Biochemist: The target is an archaeal TRASH domain-containing protein, and the binder is a nanobody.

Target: MRSITISWLGWREVDSLRVPEKGCALCEATWGDYWEDVEGQRMFFCCDICAVEFKNMIREIKDQTGWNIIDEIKMTGDYRGRDCIALRNSEKYHFFIRFGSRGQIEAFMAKIG

Starting nanobody: EVQLVESGGGLVQAGGSLRLSCAASGFTVSLNKMGWYRQAPGKQRVVVASITVNGNTKYSNSVKGRFTISRDNAKNTVYLQMNSLKPEDTAVYYCAKKKAYSVIGYSEPNDYWGQGTQVTVSS

This is the structural model for those sequences.
Amino acid sequence: MRSITISWLGWREVDSLRVPEKGCALCEATWGDYWEDVEGQRMFFCCDICAVEFKNMIREIKDQTGWNIIDEIKMTGDYRGRDCIALRNSEKYHFFIRFGSRGQIEAFMAKIG
Amino acid sequence: EVQLVESGGGLVQAGGSLRLSCAASGFTVSLNKMGWYRQAPGKQRVVVASITVNGNTKYSNSVKGRFTISRDNAKNTVYLQMNSLKPEDTAVYYCAKKKAYSVIGYSEPNDYWGQGTQVTVSS
């Protein structure tokens, strides 16, 4: 299974004129040209739906945990569902997430890590 | 299966106190944002208190300073300590956790489990 890690630790400038080698933050596709600011970092998405999905995930993590900031998210899986770990300082939040066709959260389940 | 069972309601005089309990099964309370809601006769169900995974609490303005949400992770239970009760606190109280959104429906994502527990505050 493929793993994607998104980190906001050590913020850096991004050249938004170039598609990142790793592609879309959610699905790793390298086509498209959709850019959006997430957690203070310019991020590439293949389309607006993936950006909606990612932002919905960020909001749900914060809503569940009470965190104001997310340092890192590791995601394993694909559109059928992802097993994820979100990090804030020394805290970990493990969860499963699946998105629907319009980018809405279809399933979200906290897990024991 | 997910179940939430509220208890501890009853009749109490204004100024009195009650402690509500919400026993959870089928999921882990400490890994989920939990909330207490209430529904007065003829009104919509509204949030009165919530507690996040990291322990942050929020309260509606009408109950701040009087109600305290807490949890006991070993018992997988959420509590609502209600002090200085007023007649306007009379309602059915529900414990809830957030349900996943549906792709197809327009239903609200929130759930409540069980029948709730009645709190009646007499003047």

Where is the site?

Structural biologist: It spans a target helix carrying Glu60, Asp63, Gln64 and Thr65, the following loop, and strands bearing Tyr93 and Ala110. Numbering is sequential along each chain, not an antibody scheme. All structures and changes in binding here are computed rather than measured.

Biochemist: What does swapping binder valine 53 to tyrosine do?

Structural biologist: Val53, in CDR2, rests against target Gln64, Thr65 and Tyr93, and pairs backbones with Gln64. The modelled interaction gets much weaker, and the binder has no reliable placement. The ring is probably too large for this spot.

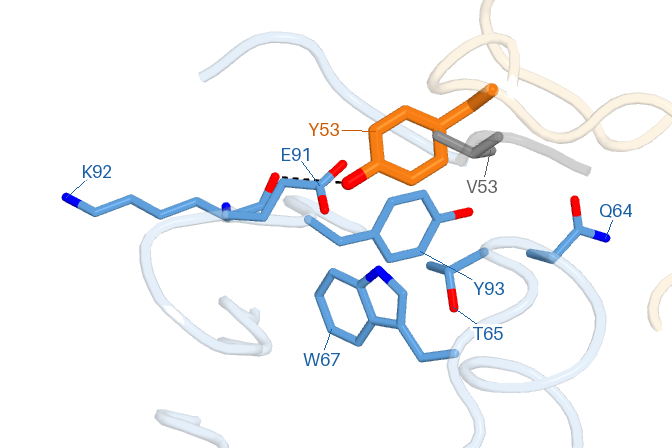
Valine 53 to tyrosine, with the old side chain gray, the new one orange, and target residues including Gln64, Thr65 and Tyr93 blue. Each close-up shows one of several predicted models, with close polar atoms joined by dashes; some don't hold up in repeat predictions, and the text doesn't count them.

Biochemist: And valine 53 to histidine?

Structural biologist: Replacing the same contacts, it also greatly weakens the predicted interaction. The pose is uncertain, but even a smaller, polar ring seems a poor substitute for compact, nonpolar valine.

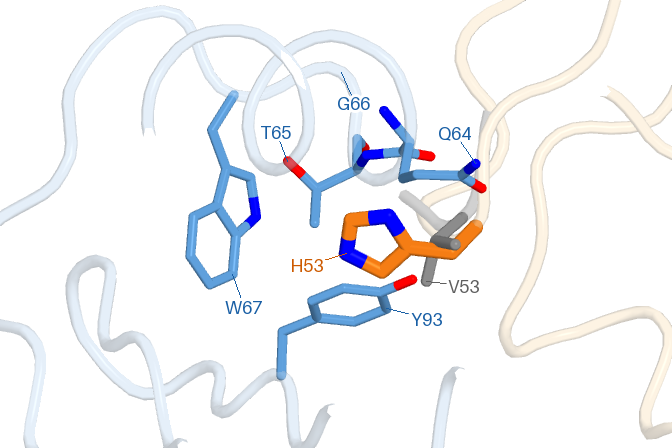
Valine 53 to histidine, overlaid on the earlier pose beside target Gln64, Thr65 and Tyr93.

Biochemist: What about asparagine 32 to leucine, in CDR1?

Structural biologist: Asn32 only grazes target Gln64 and Ala110. With leucine the modelled interaction is far weaker and the pose unsettled. Since the sizes are similar, lost hydrogen-bonding ability may matter.

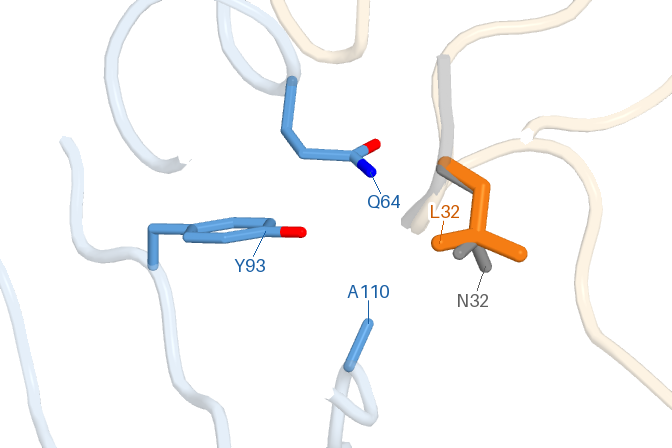
Asparagine 32 to leucine, near target Gln64, Tyr93 and Ala110.

Biochemist: How does asparagine 32 to serine compare?

Structural biologist: The same light contacts are at stake, and the computed interaction again weakens sharply. No dependable pose emerges. Serine is polar, but perhaps too short to reach the target.

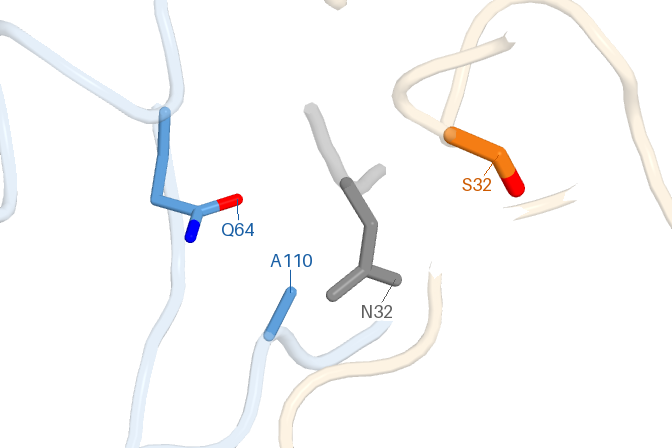
Asparagine 32 to serine, with target Gln64 and Ala110.

Biochemist: Next door, what about leucine 31 to glutamine?

Structural biologist: Binder Leu31 leans on target Ile112, and its backbone hydrogen-bonds to target Tyr93. The modelled interaction gets weaker, with the placement in doubt. A polar amide is probably a poorer partner for isoleucine.

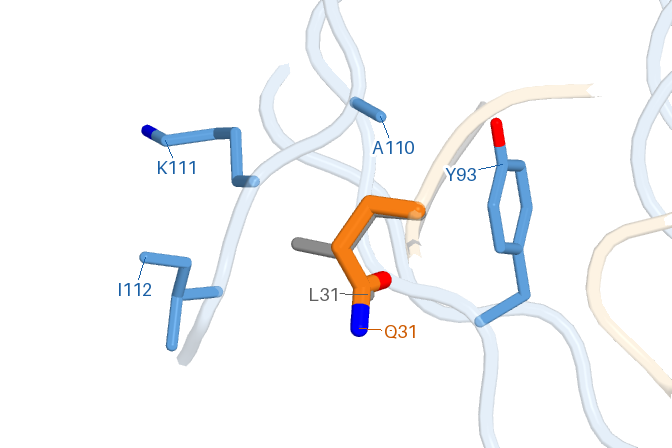
Leucine 31 to glutamine, near target Tyr93 and Ile112.

Biochemist: Suppose a step combines lysine 33 to arginine with valine 103 to arginine.

Structural biologist: Lys33, in CDR1, lies against target Asp63 and Gln64, forming a salt bridge to the former and a hydrogen bond from its backbone to the latter. Val103, in CDR3, brushes target Glu106. The pair leaves the predicted interaction much weaker and the pose unresolved. Arginine keeps lysine's charge but may not fit its space, though either swap could be responsible.

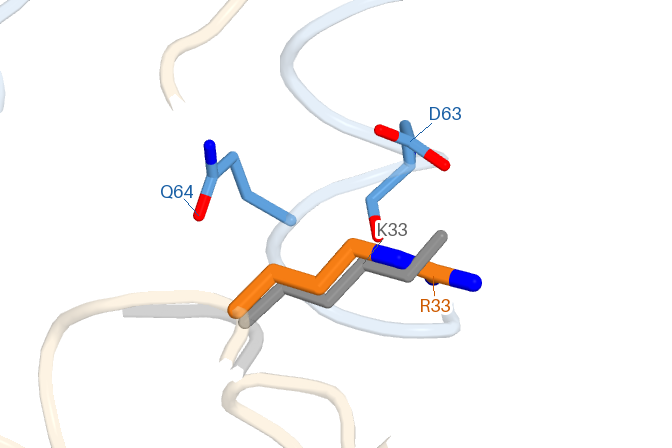
Lysine 33 to arginine, overlaid on the earlier pose beside target Asp63 and Gln64.

Biochemist: And valine 29 to serine with alanine 100 to proline?

Structural biologist: Val29, in CDR1, has no consistent target contact, while Ala100, in CDR3, sits against target Ala107. A large weakening of the modelled interaction follows, with no trustworthy pose. Proline might distort CDR3, or Val29 might be needed to support CDR1.

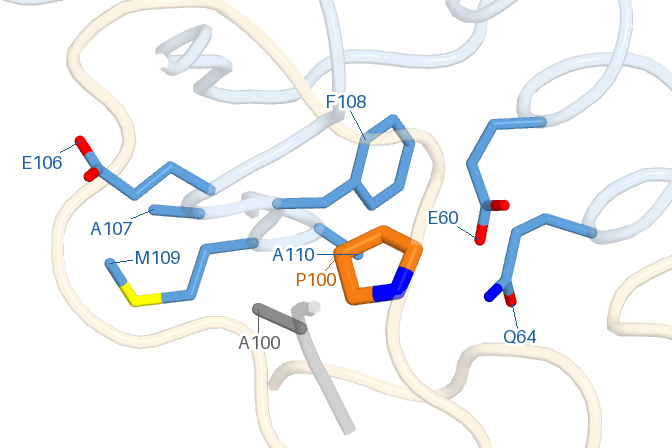
Alanine 100 to proline, overlaid on the earlier pose near target Glu60, Ala107 and Phe108.

Biochemist: What comes of asparagine 54 to glutamine with tyrosine 101 to leucine?

Structural biologist: Asn54, in CDR2, nestles against target Thr65, Gly66 and Trp67, hydrogen-bonding to the Thr65 backbone through both its backbone and side chain. Tyr101, in CDR3, touches target Ile105. The computed interaction becomes far weaker, and the placement is unclear. Glutamine's extra length may misplace the amide, but that swap isn't isolated.

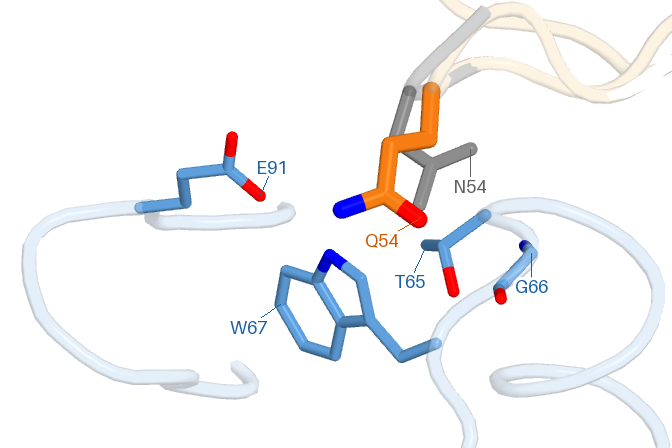
Asparagine 54 to glutamine, beside target Thr65, Gly66 and Trp67.

Biochemist: How about leucine 31 to glycine?

Structural biologist: That removes the side chain meeting target Ile112. The predicted interaction weakens, and no pose is convincing. Together with glutamine, this suggests leucine's nonpolar bulk is useful.

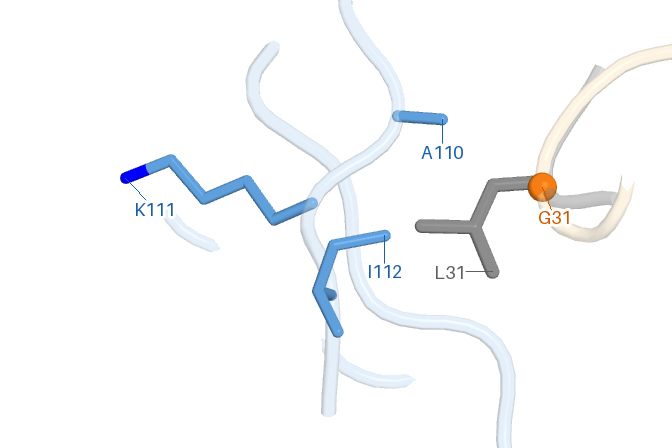
Leucine 31 to glycine, with target Ala110, Lys111 and Ile112.

Biochemist: And tyrosine 101 to lysine?

Structural biologist: The old ring rests on target Ile105. The modelled interaction is essentially unchanged, so the start remains the incumbent, our best design so far. Lysine only skims target Glu60 and Ile105, suggesting the ring is dispensable in this design.

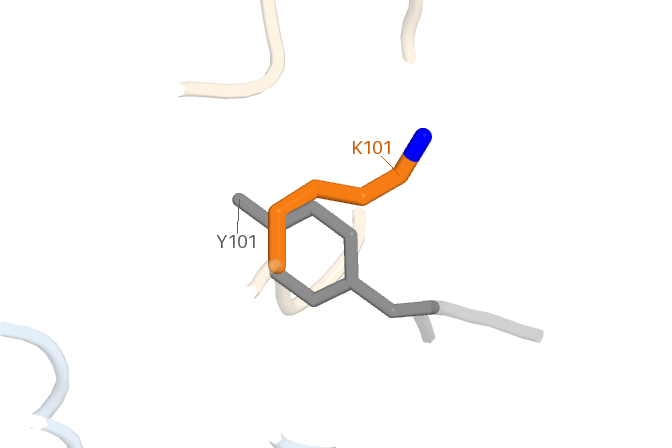
Tyrosine 101 to lysine, with the old binder overlaid on the new pose and no target residue close enough to draw.

Biochemist: What about threonine 52 to asparagine with valine 53 to leucine?

Structural biologist: Thr52, in CDR2, contacts target Thr65 and Gly66 and hydrogen-bonds to the Thr65 backbone, while Val53 meets target Gln64, Thr65 and Tyr93. The predicted interaction is much weaker, without a settled pose. Both side chains grow, so either could crowd this close approach between backbones.

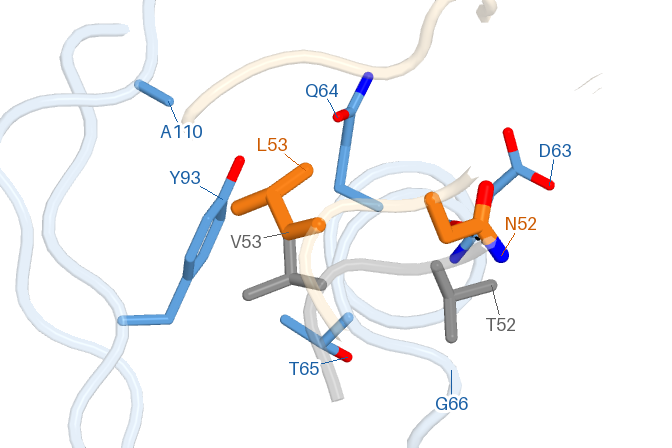
Threonine 52 to asparagine and valine 53 to leucine, near target Gln64, Thr65, Gly66 and Tyr93.

Biochemist: What happens with asparagine 32 to tyrosine?

Structural biologist: Asn32 has just those glancing contacts with target Gln64 and Ala110. The modelled interaction gets stronger, making this the incumbent. Tyr32 lies against Ala110 and hydrogen-bonds to its backbone, and binder Leu31 now reaches Ala110 too. Tyrosine plausibly combines reach with a polar tip, as neither leucine nor serine does.

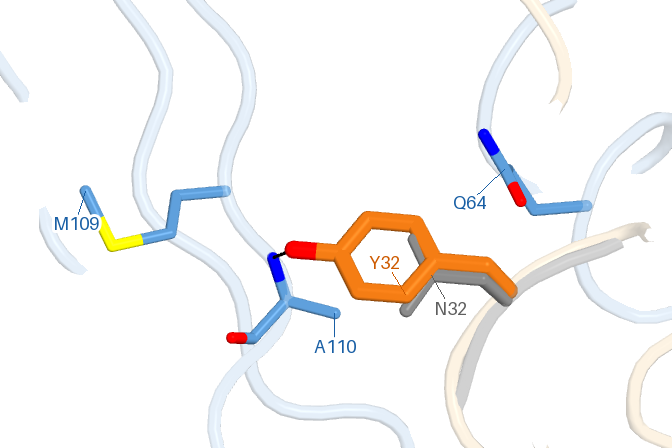
Asparagine 32 to tyrosine, beside target Gln64, Met109 and Ala110.

Biochemist: On that incumbent, what does aspartate 111 to tyrosine do?

Structural biologist: Asp111, in CDR3, makes no lasting contact with the target. The computed interaction strengthens, and the swap is kept. Tyr111 makes none either, although binder Ala100 picks up a contact with target Ala107 that the start also shows. The contacts don't really explain the gain.

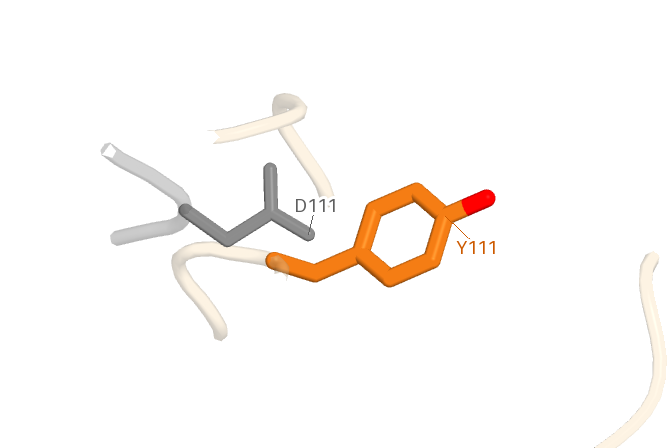
Aspartate 111 to tyrosine, with no target residue near enough to draw.

Biochemist: And asparagine 54 to proline?

Structural biologist: Asn54 hydrogen-bonds to target Thr65 and also touches Gly66 and Trp67. Proline makes the modelled interaction far weaker. It merely touches Thr65, while binder Val53 loses its contact there and binder Asn56 loses its hydrogen bond to the target's Gly66 backbone. Lacking both a backbone NH and a side-chain amide, proline probably unravels this network.

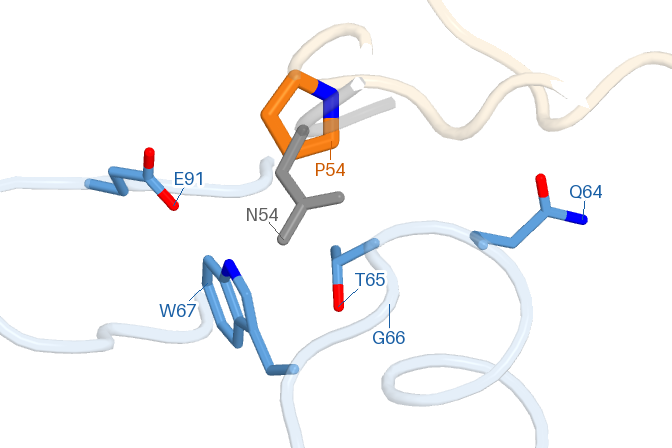
Asparagine 54 to proline, with target Thr65, Gly66 and Trp67.

Biochemist: What about tyrosine 32 to tryptophan with tyrosine 106 to tryptophan?

Structural biologist: Tyr32 contacts and hydrogen-bonds to target Ala110, while Tyr106, in CDR3, scarcely reaches target Arg102. The predicted interaction weakens greatly. Trp32 spreads over target Gln64, Phe108, Met109 and Ala110 without the hydrogen bond, Trp106 meets target Asn56, and binder Ala100 leaves target Ala107. Wider contact may not repay the lost bond, though the swaps can't be separated.

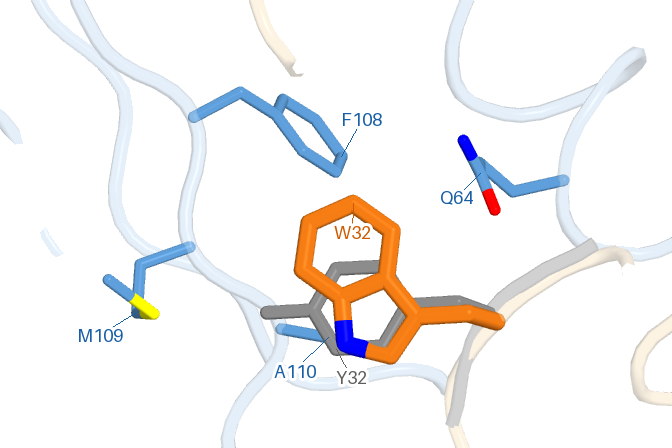
Tyrosine 32 to tryptophan, among target Gln64, Phe108, Met109 and Ala110.

Biochemist: How does a step with serine 102 to glycine and proline 109 to lysine fare?

Structural biologist: Both are in CDR3, where Ser102 brushes target Gln104 and Ile105 and Pro109 has no regular target partner. The modelled interaction grows stronger, and both swaps join the incumbent. The Gly102 backbone hydrogen-bonds to target Glu60, and binder Tyr101 gains contact with Glu60 and Phe108. Binder Ala100 loses target Ala107, and Lys109 finds no steady partner. Either swap could free the loop to settle differently.

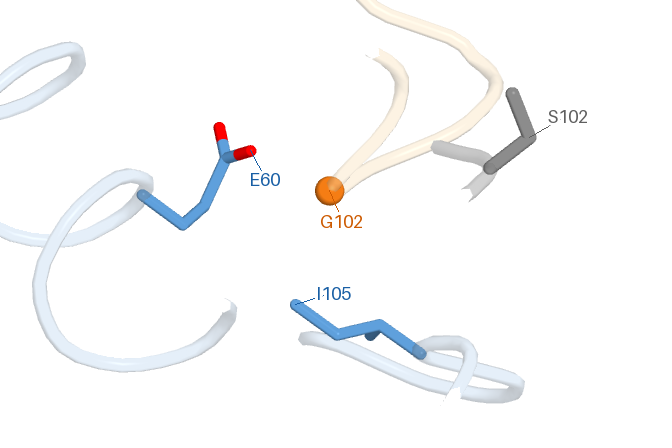
Serine 102 to glycine, with the old binder overlaid on the new pose near target Glu60 and Ile105.

Biochemist: And lysine 33 to histidine?

Structural biologist: Lys33 still contacts target Gln64 and forms its salt bridge with Asp63. The computed interaction turns much weaker, and the pose becomes unreliable. Shorter and mostly neutral, histidine probably cannot maintain that bridge.

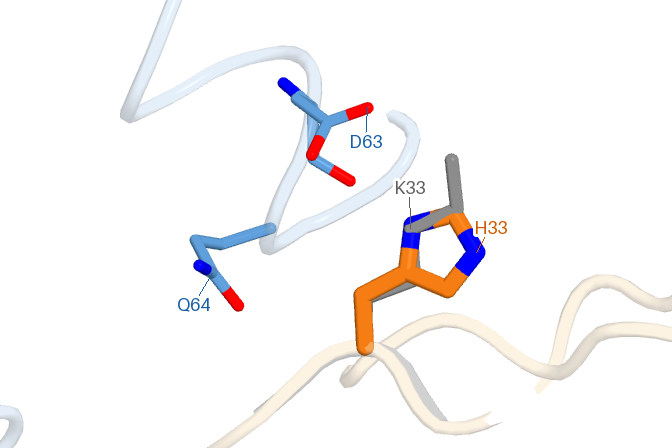
Lysine 33 to histidine, beside target Asp63 and Gln64.

Biochemist: What about leucine 31 to tyrosine with asparagine 54 to histidine?

Structural biologist: Leu31 now touches target Ala110, Lys111 and Ile112 and bonds to Tyr93, while Asn54 holds target Thr65 through Trp67. The result is a far weaker predicted interaction. Tyr31 retains only Ala110. His54 touches target Thr65, Trp67 and Glu91, trading the hydrogen bonds with Thr65 for the Lys92 backbone. Binder Thr52 and Asn56 both lose target Gly66. The rings may displace their loops, but neither can be blamed alone.

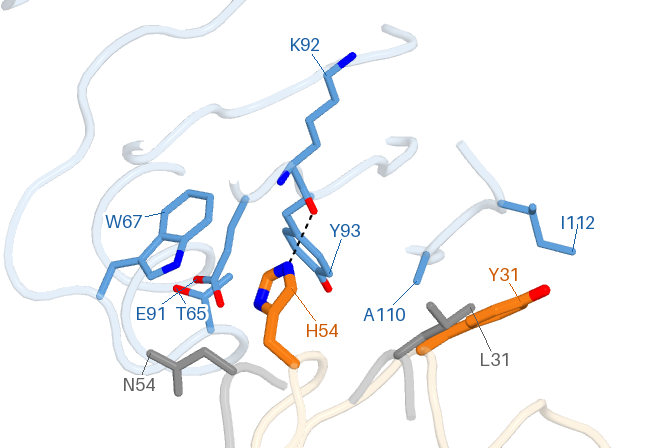
Leucine 31 to tyrosine and asparagine 54 to histidine, near target Thr65, Trp67, Lys92, Ala110 and Ile112.

Biochemist: Which design comes out best overall?

Structural biologist: The incumbent carrying asparagine 32 to tyrosine, aspartate 111 to tyrosine, serine 102 to glycine and proline 109 to lysine. Its modelled interaction is far stronger than the start's, and its interface is confidently predicted.

Final nanobody: EVQLVESGGGLVQAGGSLRLSCAASGFTVSLYKMGWYRQAPGKQRVVVASITVNGNTKYSNSVKGRFTISRDNAKNTVYLQMNSLKPEDTAVYYCAKKKAYGVIGYSEKNYYWGQGTQVTVSS

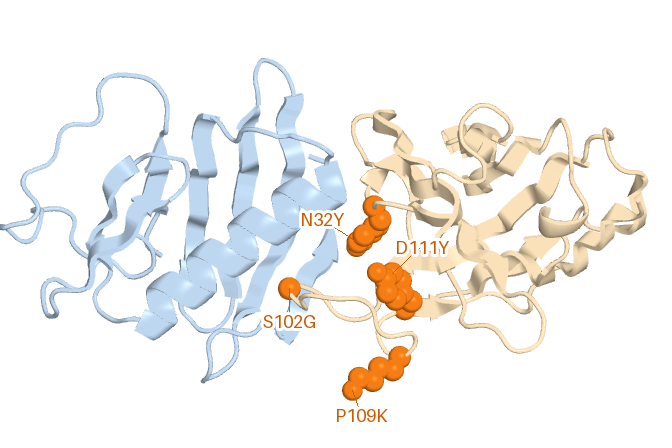
The whole final complex, with the target pale blue, the binder pale orange, and side chains that differ from the start as orange spheres.

Biochemist: So what does this target want from a binder?

Structural biologist: The predictions favor a compact CDR2, with Thr52, Val53, Asn54 and Asn56 hydrogen-bonding to the target's backbone where the helix ends. In CDR1 they favor nonpolar Leu31 beside target Ile112, Tyr32 reaching the backbone of target Ala110, and positively charged Lys33 facing target Asp63.

In CDR3, Lys98 forms salt bridges with target Glu60 and Asp63, though no step tests it. Binder Gly102 and Lys109 are favored as a pair, possibly for flexibility, and Tyr111 for unclear reasons. Position 101 tolerates lysine, at least in the starting design.

The predictions argue against rings at binder position 53, proline at 54, histidine at 33, leucine or serine at 32, and glutamine or glycine at 31. Larger residues at 31, 52 and 54, tryptophan at 32, arginine at 33 and proline at 100 are also suspect, but appear only in paired swaps. Overall, they favor side chains sized to preserve the hydrogen bonds to the target's backbone.